Side-chain swaps in a minibinder against dihydroneopterin aldolase

The target is dihydroneopterin aldolase from Alphaproteobacteria.

Target sequence: MIKKEKYIVLVKNLILKASVGIYPKEKIRKQKVRFNISITANDNIKTKNDISEFVSYEDVIKNVKNTINRGHTPLIENLAQNIAEKCLINKRILKIEIMIEKLETFKETESVGIKIIRMNKK

Starting binder sequence: SEVLKRLRKLQAQMLEARKAGDVDKAKSLYIAFMRALNMPESEIQEYLRVVEEMAGGDDAELMDLYLESAEIYLKNYAYELAQAEAANN

Co-folded model of the target and the binder:
């Protein structure tokens, strides 16, 4: 059995307007939210011309956009969890790290947010 | 789905009120929209207070906030309705 190498798919500093948070103003108006996603996957070198064999960052971004488009999510931890669950349906993904930051909450900071780490267990 | 049809109709009417610059009508429609969602009156009054504070006396901004709030809740309702229908299959 040939051991497979690993690679990381990155989505860096994706800024979207999303309806998130528990404060009343956050339930009324979308805010700038920054996503940073790091996916560890098995590298299938022998199929490098077959896009279906690689984790697509376009699909990851679509997944994020679809999740935020569902409506208001009070807790950004749940937003991150929902994105992770949808991504981990793809069993080529070994691990996903998702950082979600609200950019407009406090003027004293650049951002506040959370980071989760989730894994497929096989 | 009768609630979803009513919400969409109210949203369209809010858009027309915005185009006409009719802030009083936009407010009345926003309240009707939130009532159609079965939102408690105390919560509706809280949102009205917050939206007015955010608008800072700017009627155009106030109407835009009503529309943005309604769009967020409409999407949430539509999503939850679709999920409930899928679960019954």
């Amino acid at each position: 059995m040939i051991k497979k190498e690993k690679y990381i798919v990155l989505v860096k500093n994706l800024i979207l307007k999303a309806s998130v948070g528990i404060y009343p103003k956050e339930k009324i108006r979308k805010q700038k939210v920054r996503f940073n996603i790091s996916i560890t996957a098995n590298d299938n070198i022998k199929t490098k011309n077959d896009i279906s064999e690689f984790v697509s960052y376009e699909d990851v971004i679509k997944n994020v956009k679809n999740t935020i488009n569902r409506g208001h999510t009070p807790l950004i931890e749940n937003l991150a969890q929902n994105i992770a669950e949808k991504c981990l349906i793809n069993k080529r993904i070994l691990k996903i790290e998702i950082m979600i930051e609200k950019l407009e909450t406090f003027k004293e900071t650049e951002s506040v947010g959370i980071k989760i780490i989730r894994m497929n267990k096989k | 789905s009768e609630v979803l049809k009513r919400l969409r109709k109210l949203q369209a009417q809010m858009l027309e009120a915005r185009k006409a610059g009719d802030v009083d009508k936009a407010k009345s429609l926003y309240i009707a929209f939130m009532r159609a969602l079965n939102m408690p009156e105390s919560e509706i009054q809280e949102y009205l207070r917050v939206v007015e504070e955010m608008a800072g006396g700017d009627d155009a901004e106030l109407m835009d906030l009503y529309l943005e709030s309604a769009e967020i809740y409409l999407k949430n309702y539509a999503y939850e309705l679709a999920q409930a229908e899928a679960a019954n299959n």

All structures and changes in binding described here are computed predictions, and none has been checked by experiment.

The first variant, E68M, scores level with the starting design, which remains the baseline. In helix 4 of the binder, Glu68 lies against target Arg29, forms a salt bridge with it and hydrogen-bonds to the backbone of target Lys30. Methionine gives up these contacts and touches target Tyr23 in a different binding arrangement, so the tie says little about its fit at the original site.

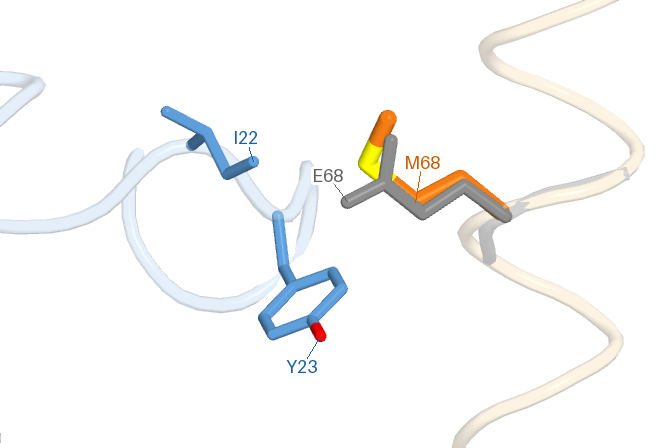
E68M near target Ile22 and Tyr23, with the old binder laid onto the new pose; the old side chain is gray, the new one orange and the target residues blue. In every panel, a dashed line is a polar contact in that particular model; some don't hold up in repeat predictions, and the text doesn't count them.

E68D is predicted to be neutral and is not retained. The shorter aspartate loses the packing against target Arg29 and the bond to the Lys30 backbone but keeps the salt bridge, while binder Ile72 gains contact with target Ile28. Charge appears to matter more than reach at this position.

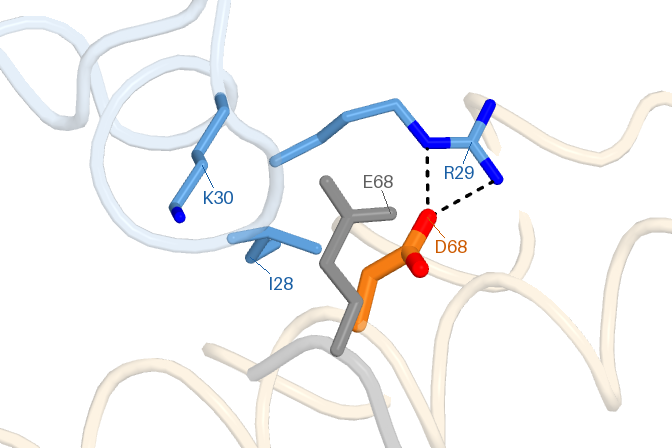
E68D with target Ile28, Arg29 and Lys30.

The double swap V50I+E68N scores below the baseline. Binder Val50, in helix 3, rests against target Pro24, Lys25 and Ile28. Isoleucine adds bulk there, while asparagine at position 68 removes the charge that pairs with target Arg29. The variant cannot be placed reliably on the target, and either swap could be responsible.

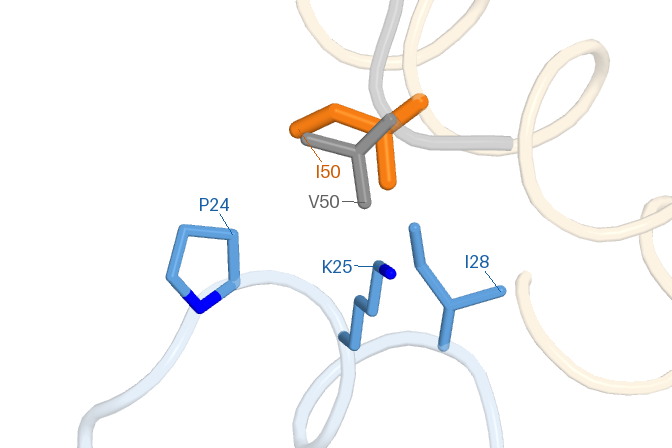
V50I beside target Pro24, Lys25 and Ile28.

With L65M, predicted affinity decreases. Leu65 in binder helix 4 lies against target Arg29, and a branched leucine may support that side chain better than a flexible methionine. The modelled complex is too uncertain to confirm this.

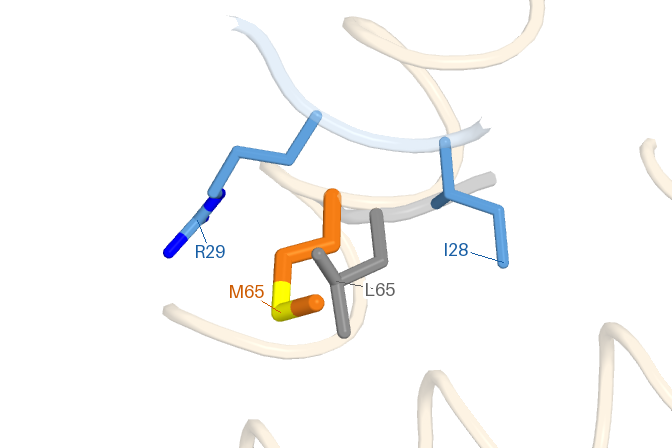
L65M with target Ile28 and Arg29.

M54Y is strongly disfavored by the calculation. Met54 in binder helix 3 fits against target Lys25 and Ile28. No dependable arrangement emerges for tyrosine, whose broad, rigid ring may be unable to follow a surface to which methionine can adapt.

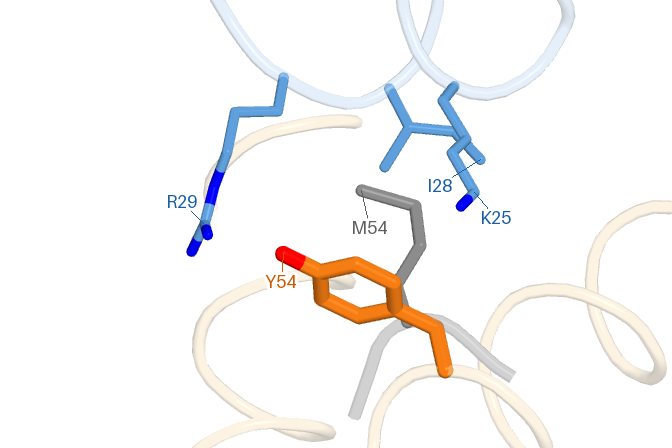
M54Y laid onto the earlier design's pose, near target Lys25, Ile28 and Arg29.

The charge reversal E68R scores far below the baseline. It replaces the acidic partner of target Arg29 with a positive group, close to target Lys30 as well. Repulsion is the likely cause, although the new contacts cannot be assigned with confidence.

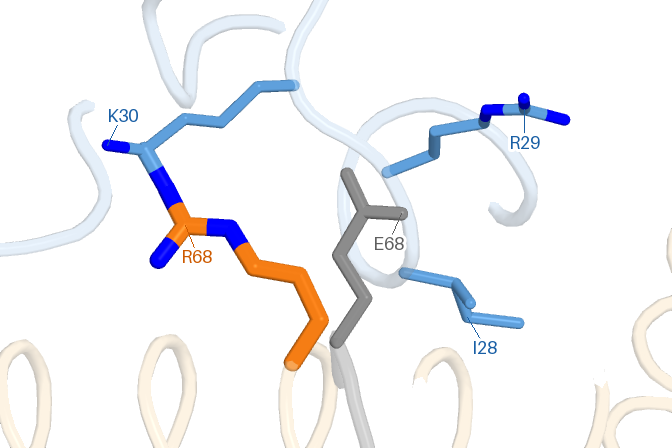
E68R beside target Ile28, Arg29 and Lys30.

For E68Q, predicted affinity is lower. Glutamine has nearly the shape of glutamate and can still form hydrogen bonds, but it cannot make a salt bridge with target Arg29. Although the variant's placement is uncertain, the contrast with the tolerated aspartate suggests that the original arrangement depends on a negative charge here.

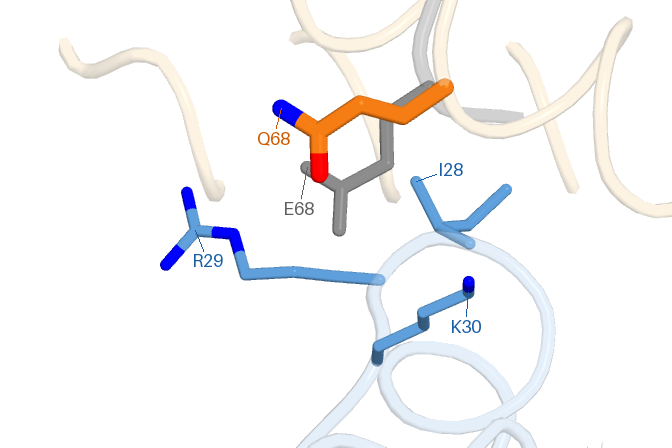
E68Q near target Ile28, Arg29 and Lys30.

E68L+Y79R is predicted to be strongly deleterious. Leucine removes the acid at position 68, and arginine replaces a helix 4 tyrosine that lies against target Arg70 and hydrogen-bonds to it. Both a lost salt bridge and a new repulsion are plausible, but there is no reliable complex to inspect and the effects cannot be separated.

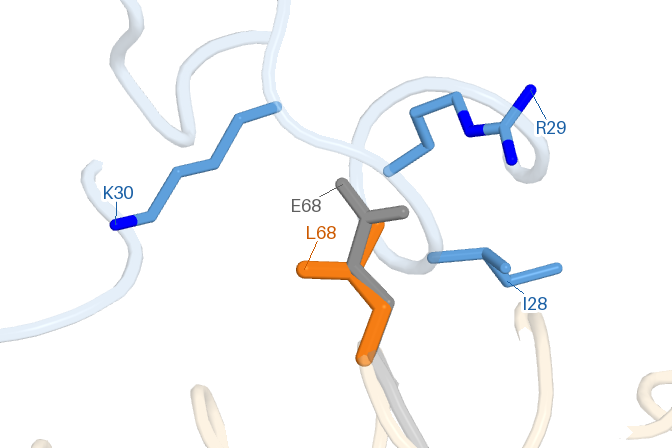
E68L laid onto the earlier design's pose, with target Ile28, Arg29 and Lys30.

V50T scores far above the starting design and becomes the baseline. Threonine keeps valine's contacts with target Pro24 and Lys25 but loses that with Ile28. Elsewhere, binder Leu65 now meets target Ile28, and binder Asn76 gains a main-chain hydrogen bond to the backbone of target Arg70. A hydroxyl in place of a methyl may suit this partly polar patch and let the binder settle differently, though the local contacts alone do not explain so large a gain.

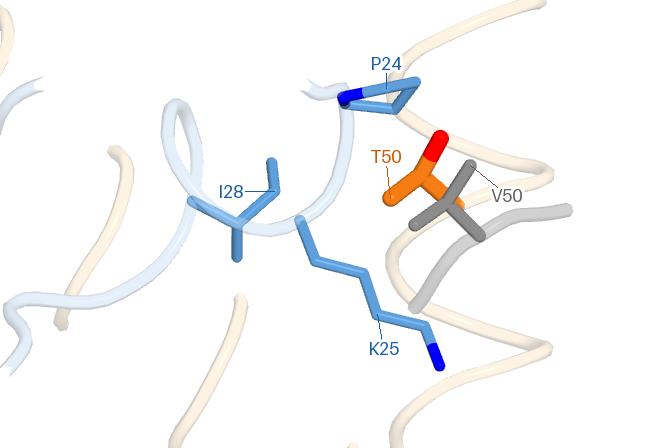
V50T with target Pro24, Lys25 and Ile28.

Predicted affinity decreases sharply with N76V. Asn76 in binder helix 4 sits against Gly71 in a target loop and hydrogen-bonds to the backbone of the flanking Arg70 and His72. Valine touches target Gly71 and His72 but makes neither bond. The loop seems to need a polar partner, and renewed contact between binder Thr50 and target Ile28 does not compensate.

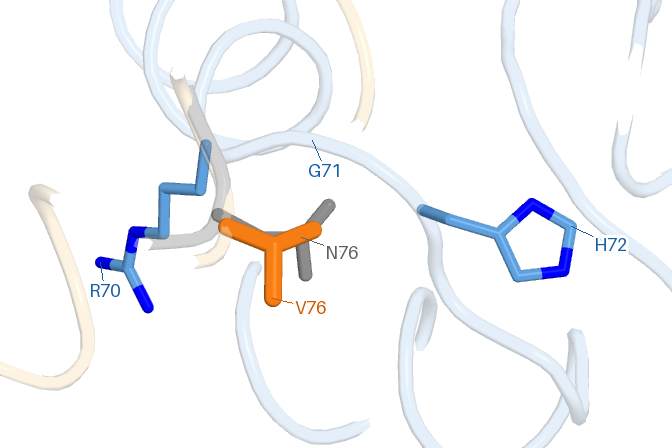
N76V beside target Arg70, Gly71 and His72.

Y47F is favored by the calculation and is carried forward with V50T. With or without its hydroxyl, this ring in binder helix 3 lies against target Lys27 and Ile28. The differences arise nearby: binder Thr50 regains target Ile28 and binder Tyr73 meets target Lys27, while binder Ser69 no longer packs against Ile28. The hydroxyl appears dispensable, and the benefit may come from this repacking.

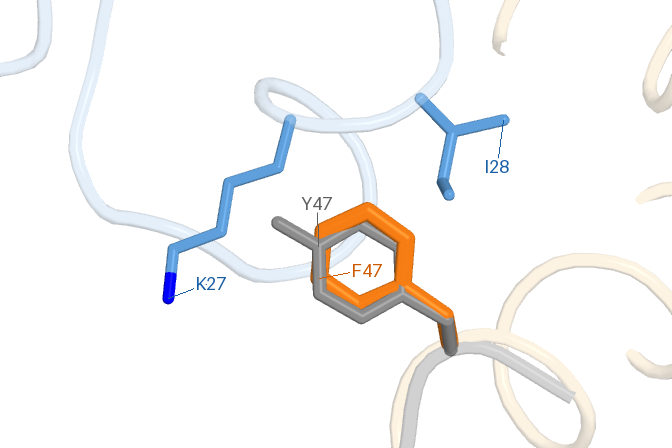
Y47F with target Lys27 and Ile28.

F47L+L74K scores below the new baseline. Leucine only grazes target Ile28, where phenylalanine covered both it and Lys27. Binder Ser69 recovers contact with Ile28, but binder Met54 and Ile72 lose target Arg29 and Gly71, respectively, and binder Tyr73 loses its bond to the Lys27 backbone. Position 74 in helix 4 makes no lasting target contact as either residue. The contacts thus point toward the missing ring, although that swap is not tested alone.

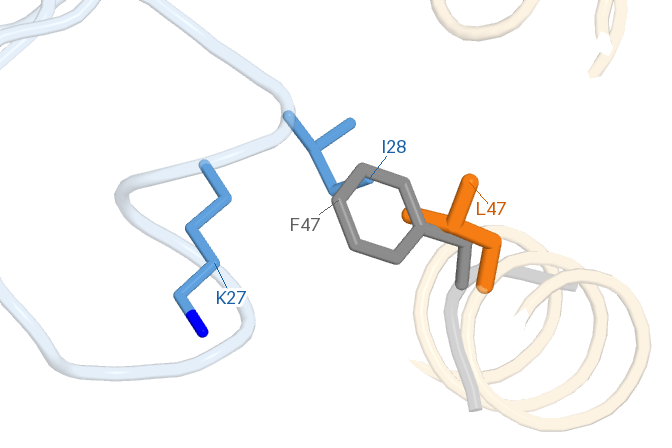
F47L near target Lys27 and Ile28.

With V51I+L74K, predicted affinity increases, and both swaps join the baseline. In binder helix 3, Ile51 contacts target Ile28 just as valine did, perhaps filling the space more fully with its extra carbon. Binder Lys74, like the leucine before it, has no consistent partner on the target. The contacts do not account for the gain, which cannot be assigned to either swap alone.

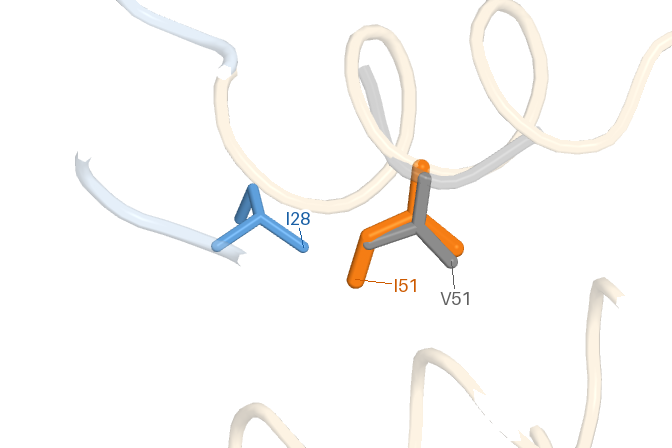
V51I beside target Ile28.

The calculation strongly disfavors I72S. Ile72 in binder helix 4 packs against target Ser19, Gly71 and His72, which the small, polar serine hardly reaches. Binder Tyr73 also loses its bond to the target Lys27 backbone, and binder Asn76 its packing against Gly71. Binder Leu65 and Glu68 gain contacts along target Ile28 to Lys30, but these apparently cannot replace the lost nonpolar bulk.

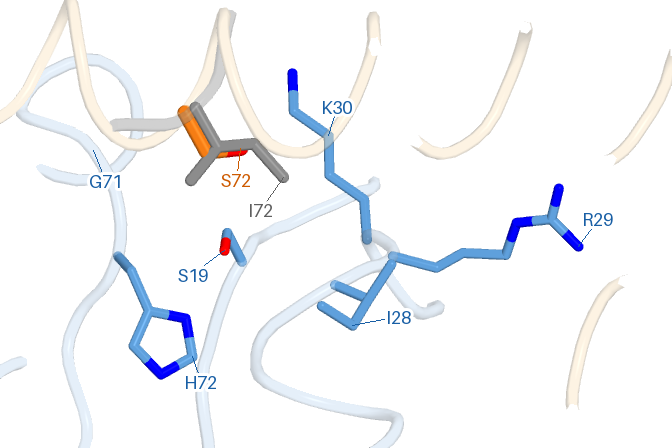
I72S with surrounding target residues, including Ser19, Gly71 and His72.

Predicted affinity is much lower for I51Y. Valine and isoleucine at this position both fit against target Ile28, whereas tyrosine yields no trustworthy complex. Its ring is probably too large for the space.

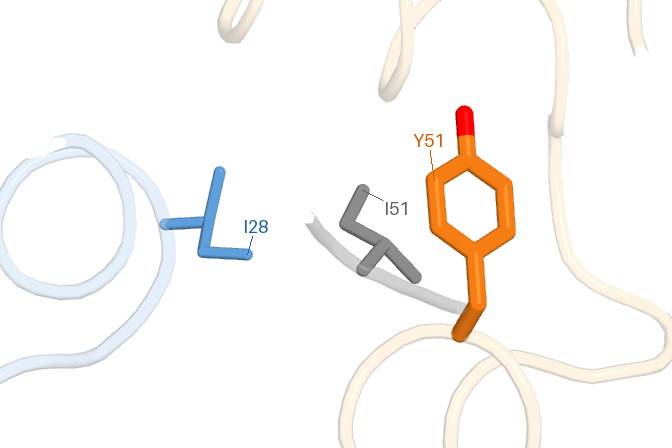
I51Y near target Ile28.

M54Y+I72L scores far below the baseline. Binder Tyr54 keeps methionine's contacts with target Ile28 and Arg29 but loses Lys25, while binder Leu72 touches the same target residues as isoleucine. Since M54Y alone is strongly disfavored in the starting design, it is the likelier cause, though a cost from leucine cannot be excluded.

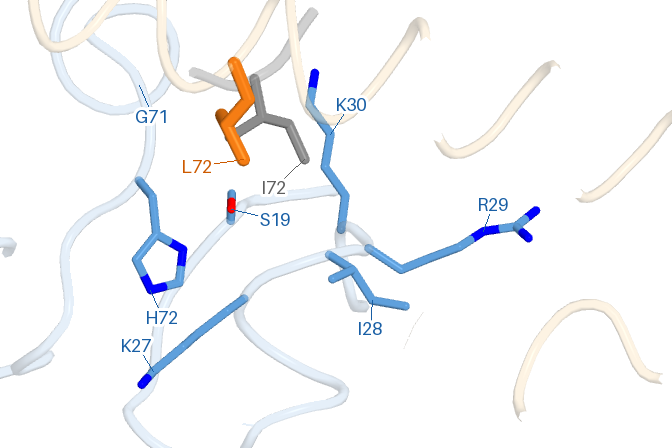
I72L among target residues that include Ser19, Gly71 and His72.

The best design overall carries Y47F+V50T+V51I+L74K. It scores far above the starting design, and its interface is predicted with confidence.

Final binder sequence: SEVLKRLRKLQAQMLEARKAGDVDKAKSLYIAFMRALNMPESEIQEFLRTIEEMAGGDDAELMDLYLESAEIYKKNYAYELAQAEAANN

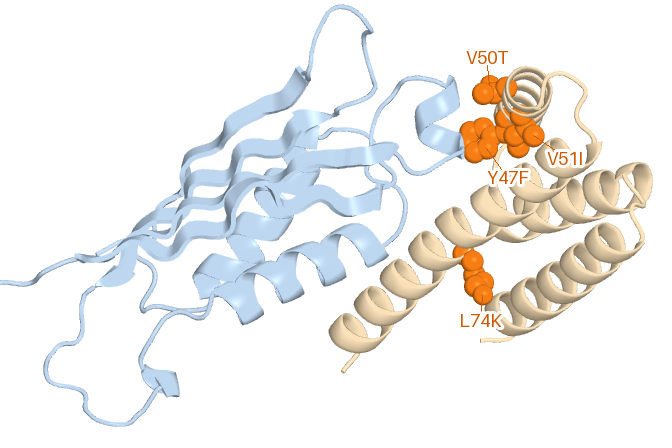
The whole final complex, with the target in pale blue, the binder in pale orange and the side chains that differ from the start as orange spheres.

The predictions favor a binder that covers two stretches of the target, Pro24 to Lys30 and Asn69 to His72. On the first, binder helix 3 surrounds target Ile28 with closely sized side chains: phenylalanine at 47, a small, polar threonine at 50, a branched aliphatic residue at 51 and a flexible methionine at 54. Helix 4 meets target Arg29 with leucine at 65 and an acid, glutamate or aspartate, at 68. On the second stretch, the preference is for nonpolar bulk at binder position 72 and an asparagine at 76 that bonds to the target backbone. Binder Glu61, Tyr73, Lys75 and Tyr79 add polar contacts with target Arg29, Lys27, Asn69 and Arg70, respectively, but none is varied alone.

The calculations argue against tyrosine at binder positions 51 and 54, methionine at 65, an amide or especially a positive charge at 68, serine at 72 and valine at 76. They favor snug packing around target Ile28, negative charge facing Arg29 and hydrogen bonds to the backbone of the Arg70 to His72 loop.